A tryptophan on a strand, with a second tryptophan two places before it in the sequence, was the landmark of this site on a putative 3-methyladenine DNA glycosylase from Archaea. The binder was a helical minibinder of 69 residues.

Target sequence: MSAYRLDRGFYDRDTVELAKLLLGKVLCVRRGDIVMSCRIVETEAYVKNDKANHAYKGMTRRNKSMFGPPGTLYVYIVHTHYCMNVVRGGGEAVLLRAAEPLANVVGRLDGPGRLCRALGVDRSFDGEDLCVSERVWLWDDGYRFAKIAVTRRIGVTADAHRLLRFYIAGSPHVSRKNVPVRRLLDA

Starting binder sequence: DKEKNEAIIAKAKEVIAELKAQKTGKERRAVFKKHKKAILAFIAMMKEHPKNPAGQKAQYELIKLIGKM

The two are predicted to dock like this:
Amino acid sequence: MSAYRLDRGFYDRDTVELAKLLLGKVLCVRRGDIVMSCRIVETEAYVKNDKANHAYKGMTRRNKSMFGPPGTLYVYIVHTHYCMNVVRGGGEAVLLRAAEPLANVVGRLDGPGRLCRALGVDRSFDGEDLCVSERVWLWDDGYRFAKIAVTRRIGVTADAHRLLRFYIAGSPHVSRKNVPVRRLLDA
Amino acid sequence: DKEKNEAIIAKAKEVIAELKAQKTGKERRAVFKKHKKAILAFIAMMKEHPKNPAGQKAQYELIKLIGKM
Repeated sequence: MSAYRLDRGFYDRDTVELAKLLLGKVLCVRRGDIVMSCRIVETEAYVKNDKANHAYKGMTRRNKSMFGPPGTLYVYIVHTHYCMNVVRGGGEAVLLRAAEPLANVVGRLDGPGRLCRALGVDRSFDGEDLCVSERVWLWDDGYRFAKIAVTRRIGVTADAHRLLRFYIAGSPHVSRKNVPVRRLLDA
Repeated sequence: DKEKNEAIIAKAKEVIAELKAQKTGKERRAVFKKHKKAILAFIAMMKEHPKNPAGQKAQYELIKLIGKM
């Protein structure tokens, strides 16, 4: 168990495993002297041979952070809201979808756009290195839980059959509860 | 119990003060490693007593320092 900032080695692993390991980790965002914190409860993996992945057709100016080192933050805009992703590298990343509020958070965290809005995460966070950033980081406070629920991803039309959405089973903070659970994994 | 929790919080505050005294992230990580048992005990206590006011204050200071390591 790490009691401090997650390092490069934590992120430098299989993207699906990273998506599961991110569950229960504490996400921190600094705004001046205030640090907002929340516990990640829901993630989605985006892998290379995945038509739903922004990097499916390769690197673009928009998605270049997905090709950064493991632990890069990739932030993009969809209409009027941002989504943030923990980059594995090589065009693979984990979308952070929902979190449980811990400290100094106002607003809802039960959706990827809501999460960014509540934490004040915008385009200026694109490319931040989670291993060294003083603005945004992850750490492991020792939180443990029993089961990971596995489902198809939310709002994905291409490759929609893939079971790449993961969440803390039983968490009231997940964004959607009406998608059939296909597997329960030990955490 | 209340006395045990207060002792755990007091030790965590001592570690936080030592962390604040360091000038670099490398030095802070060394102090954190040296006191790992005390920090883990504090984290465990906060899981059991998340609304303890002194604990919340110490936890917040600890979180801020983690961002500087």

All structures and binding outcomes here were predicted by computer, and none was measured. Each step made one or more replacements in the baseline, the best design up to that point, and was compared with it.

Step 1, G to R at position 25 in the binder, strengthened predicted binding. The starting design had no reliable placement on the target. In the variant, R25 on helix 2 formed a salt bridge with target E134, lay against V132 and hydrogen-bonded to its backbone. These contacts probably anchored the helix despite the nearby positive charge of target R5. The replacement was kept.

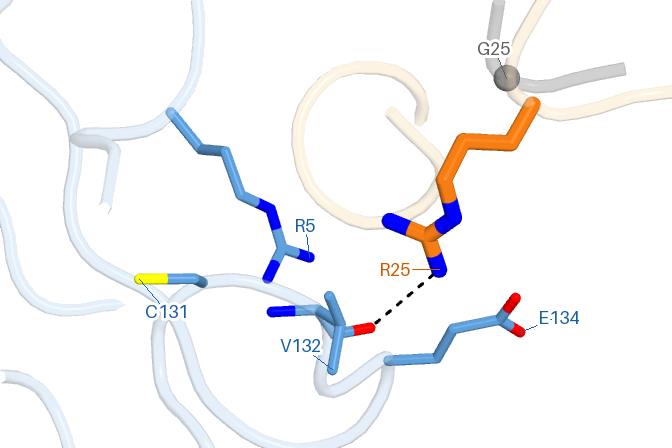
G to R at position 25, with the old residue in gray, the new side chain in orange and target R5, C131, V132 and E134 in blue. In every panel, a dashed line is a polar contact in that particular model; a bond that most other predictions lack is treated as absent in the text.

Step 2 combined R to K at position 25 with K to M at position 64, and predicted affinity diminished greatly versus the baseline. Binder K64, on helix 3, had touched target V35 and made a backbone hydrogen bond to R30. The variant could not be placed reliably and was dropped. Lysine may have been a poor substitute for arginine's broad hydrogen-bonding group, but the two effects were not separated.

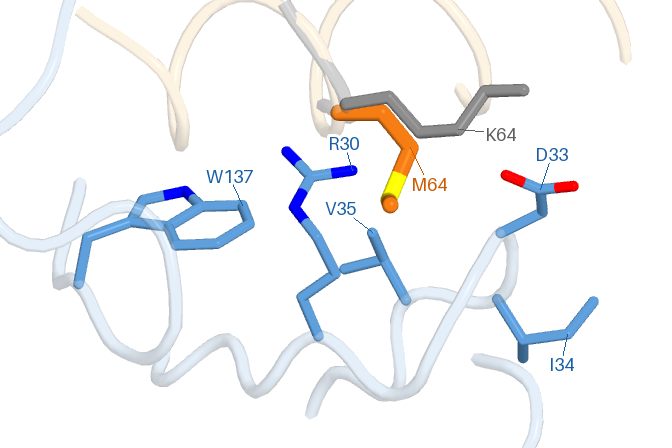
K to M at position 64, overlaid on the earlier design's pose, with target R30, D33 and V35.

In step 3, predicted affinity after I to L at position 63 stood below that of the baseline. I63, on helix 3, had rested against target W139, whereas the leucine variant had no dependable pose. Both side chains are hydrophobic and equal in size, so branching presumably mattered in this background. Isoleucine stayed.

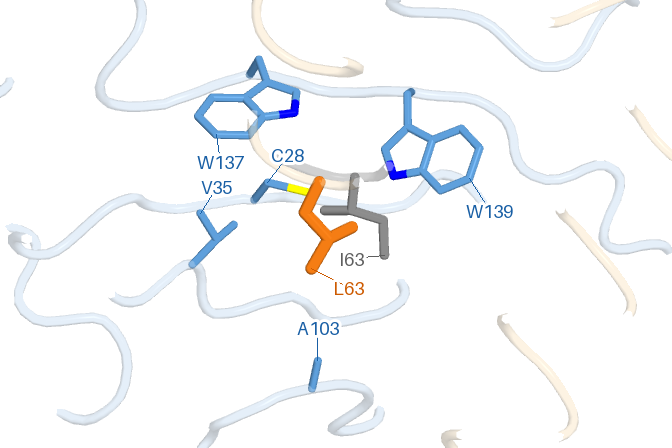
I to L at position 63, with target C28, V35, W137 and W139.

Step 4, Y to N at position 60, strengthened modelled binding and was carried forward. On helix 3, Y60 had lain against target V35 and hydrogen-bonded to its backbone and to N104. N60 only grazed N104. Binder I63 gained contact with target V35, while K64 lost its backbone bond to target R30. Removing the bulky ring may have let the helix settle better against the strands.

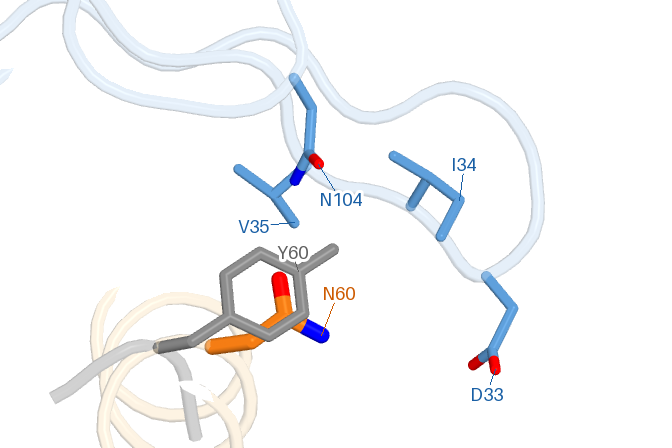
Y to N at position 60, with target D33, V35 and N104.

Step 5 paired F to W at position 32 with I to W at position 43, and computed affinity diminished. Both sat on helix 2. W32 kept the contacts with target A3 and Y4, while W43 kept target W139 but lost D141. Binder I66 gained contacts with target Y4 and W137, evidently too little to compensate. Neither replacement was kept.

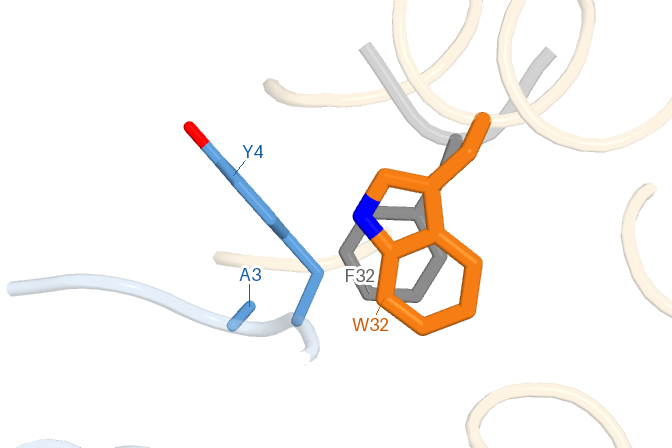
F to W at position 32, with target A3 and Y4.

In step 6, expected affinity after R to Q at position 25 stood far below that of the baseline, and no convincing pose remained. Glutamine can donate hydrogen bonds but lacks the charge for a salt bridge with target E134, a likely part of the loss. Arginine was retained.

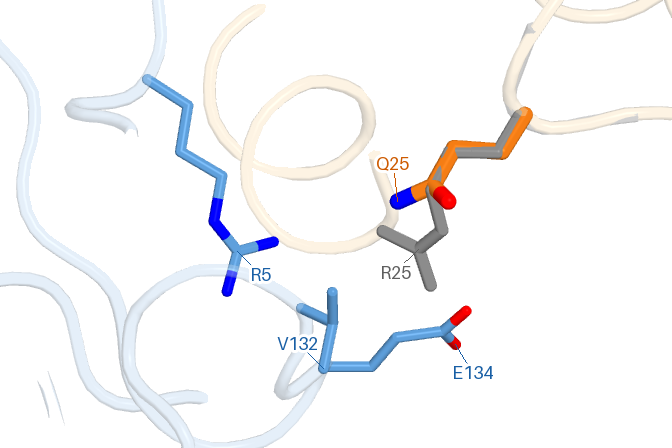
R to Q at position 25, overlaid on the earlier design's pose, with target R5, V132 and E134.

Step 7, F to W at position 32 alone, left predicted binding about as it was. W32 lay against target A3 and Y4 as phenylalanine had, and an added hydrogen bond to the A3 backbone brought no clear benefit. This pointed to W43, alone or in combination, as the liability in step 5. F32 stayed.

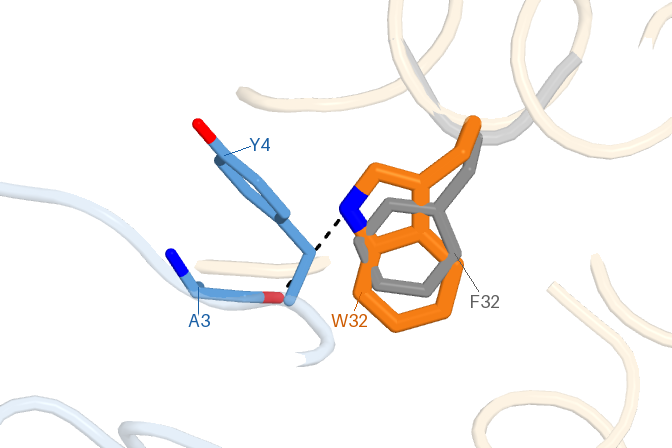
F to W at position 32, beside target A3 and Y4.

Step 8 made the replacement I to L at position 66, and modelled affinity diminished versus the baseline. I66, on helix 3, had touched target R5 and W139, and leucine traded R5 for Y4. Binder K47 gained a hydrogen bond to the backbone of target G142, but isoleucine's shape apparently fitted better, and it was kept.

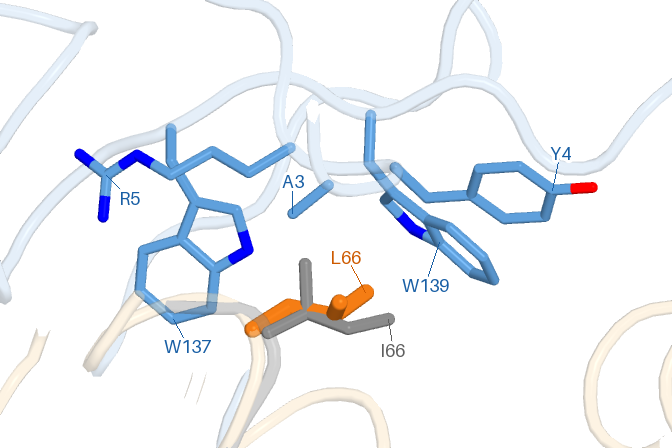
I to L at position 66, with target Y4, R5, W137 and W139.

In step 9, predicted affinity after K to H at position 68 stood below that of the baseline. K68, late in helix 3, had only brushed target R5 and E134. Histidine lay against E134 and hydrogen-bonded to it, so the contacts did not explain the decline. The replacement was dropped.

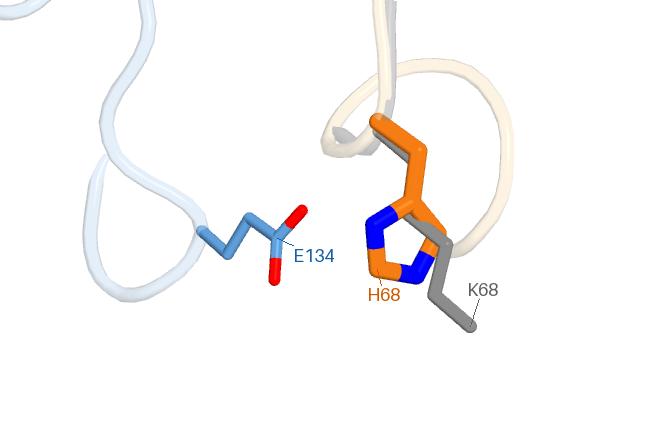
K to H at position 68, with target E134.

Step 10, R to Y at position 25, greatly weakened predicted binding and left the binder's placement uncertain. A neutral, rigid ring probably could not reproduce arginine's hold on both target E134 and the V132 backbone. The baseline was unchanged.

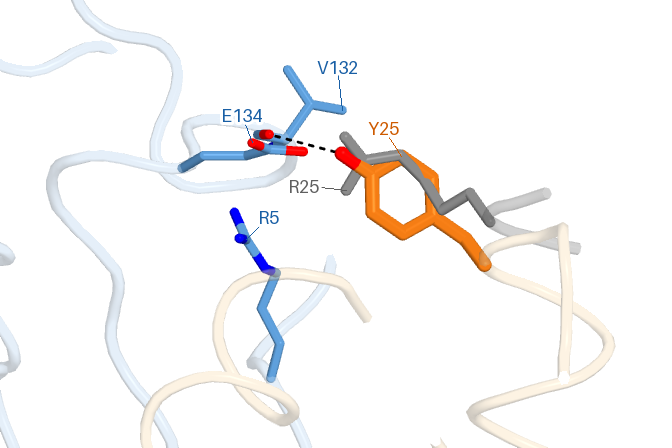
R to Y at position 25, with target R5, V132 and E134.

Step 11 joined E to K at position 14 with K to F at position 64, and expected affinity diminished. Position 14, on helix 1, made no lasting target contact in either form. F64 lay against target R30 and V35 but gave up lysine's salt bridge with D33, and binder K47 came near the like charge of target R39. The loss could not be assigned to either replacement, and both were dropped.

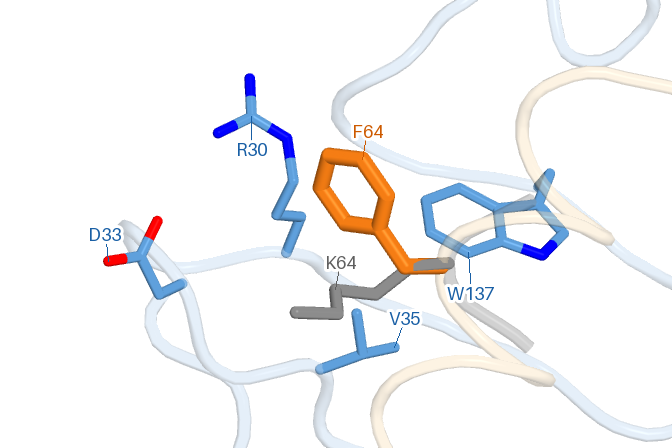
K to F at position 64, with target R30, D33, V35 and W137.

In step 12, computed affinity after K to T at position 68 stood roughly level with that of the baseline. Threonine, like lysine, only skimmed target R5 and E134, suggesting that a positive charge was not essential here. K68 remained.

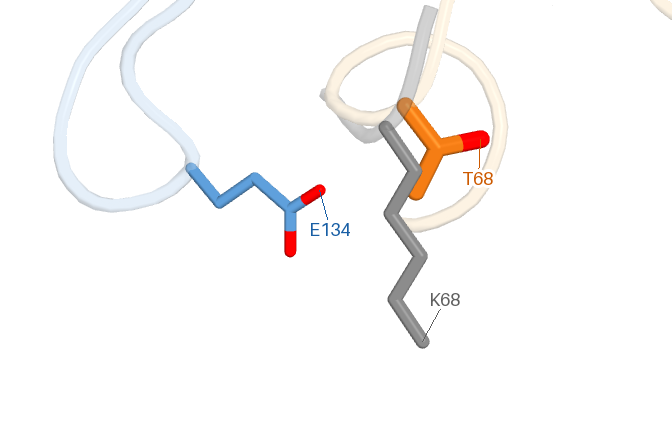
K to T at position 68, with target E134.

Step 13, K to I at position 64, strengthened predicted binding. The salt bridge with target D33 disappeared, but isoleucine nestled against R30, D33 and V35. Binder N60 gained hydrogen bonds to the backbones of target D33 and V35, and I63 reached target W137. A compact, branched hydrophobic residue seemed to seat helix 3 more snugly. This variant became the baseline.

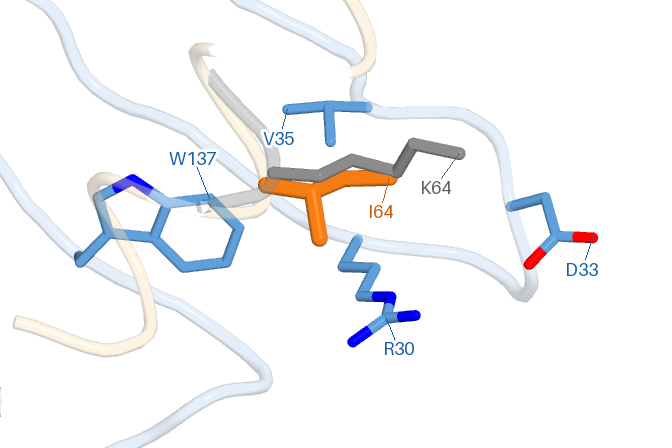
K to I at position 64, with target R30, D33, V35 and W137.

Step 14 introduced I to A at position 43, and modelled affinity diminished sharply. Isoleucine had pressed against target W139 and D141, whereas alanine lost W139 and scarcely reached D141. Its methyl group was probably too small to cover the tryptophan ring. I43 was retained.

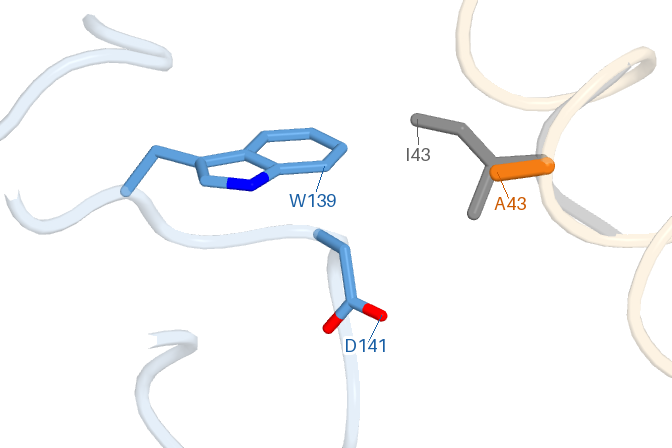
I to A at position 43, with target W139 and D141.

In step 15, predicted affinity after I to Q at position 64 stood far below that of the baseline. Glutamine kept target V35 and hydrogen-bonded to the D33 backbone, but lost the packing against R30 and D33. Binder N60 lost its bonds to the target backbone, and I63 its contact with target C28. The polar side chain may have competed with N60 and unseated the helix. I64 stayed.

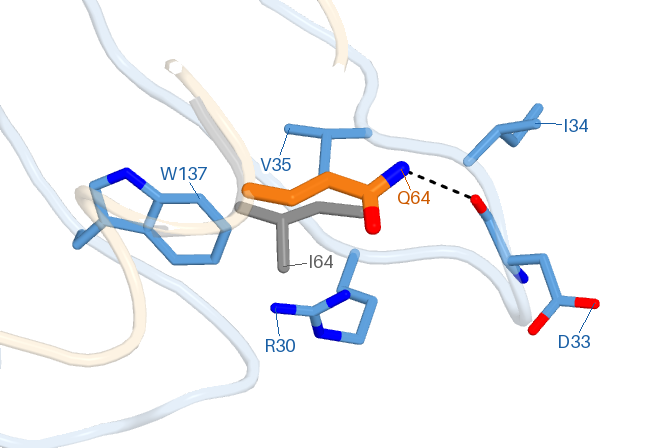
I to Q at position 64, with target R30, D33 and V35.

Step 16, K to N at position 36 together with I to L at position 63, greatly strengthened predicted binding. On helix 2, K36 had touched target Y4 and made a backbone hydrogen bond to it. N36 instead lay against S2 and bonded to the A3 backbone. L63 kept target V35 and exchanged C28 and W137 for W139. Binder L40 gained contact with target M1 and I66 a backbone bond to target R5, while M69 lost target Y4.

Both replacements were carried forward. Since L63 had fared poorly in step 3, either N36 supplied the gain or leucine suited the changed surroundings, which now included N60 and I64. No variant separated these possibilities.

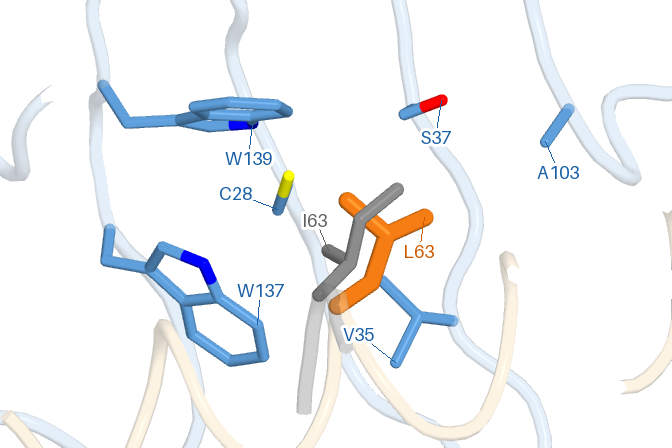
I to L at position 63, with target C28, V35, W137 and W139.

Step 17 combined A to P at position 38 with I to S at position 66, and expected affinity diminished. Position 38 had no persistent target contact before or after. S66 still touched target W139 and hydrogen-bonded to W137, but lost the backbone bond to R5. Binder F32 lost target A3, while M69 regained target Y4. Proline may have distorted helix 2, or serine may have buried too little surface. Neither was kept.

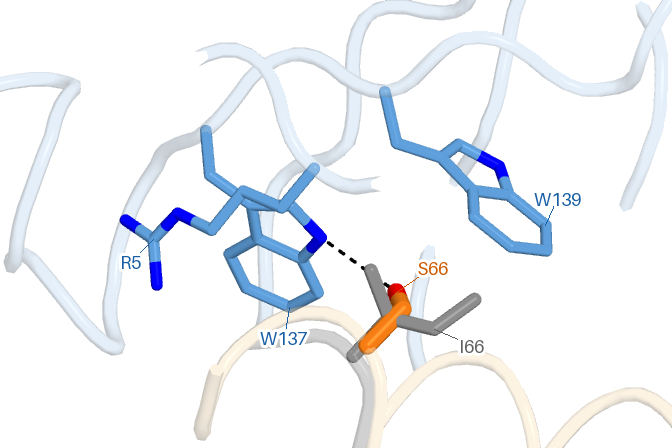
I to S at position 66, with target R5, W137 and W139.

The best design overall came from step 16 and was predicted to bind far better than the start, with a confidently modelled interface. It differed from the start by carrying R25, N36, N60, L63 and I64.

Final binder sequence: DKEKNEAIIAKAKEVIAELKAQKTRKERRAVFKKHNKAILAFIAMMKEHPKNPAGQKAQNELLILIGKM

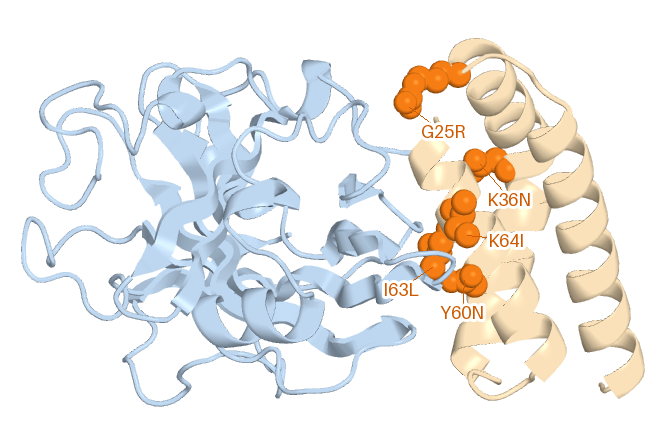
The whole final complex, with the target in pale blue, the binder in pale orange and the side chains that differ from the start as orange spheres.

The predictions favored a binder that met this target with helices 2 and 3, combining hydrophobic packing with a few polar anchors. Position 25 called for arginine, facing target E134 and the V132 backbone. Around target W139 and V35, medium-sized aliphatic side chains did best: isoleucine at binder positions 43, 64 and 66, with leucine at 63 favored only in the company of N36, N60 and I64. Those short asparagines bonded to the target backbone, N60 at D33 and V35 and N36 at A3, although N36 was never tested alone.

Binder position 32 tolerated either phenylalanine or tryptophan, and position 68 tolerated threonine but fared worse with histidine. The predictions went most strongly against giving up R25, shrinking I43 to alanine and putting glutamine at 64. They also disfavored leucine at 66 and, on the weaker evidence of paired replacements, large aromatic rings at 43 and 64.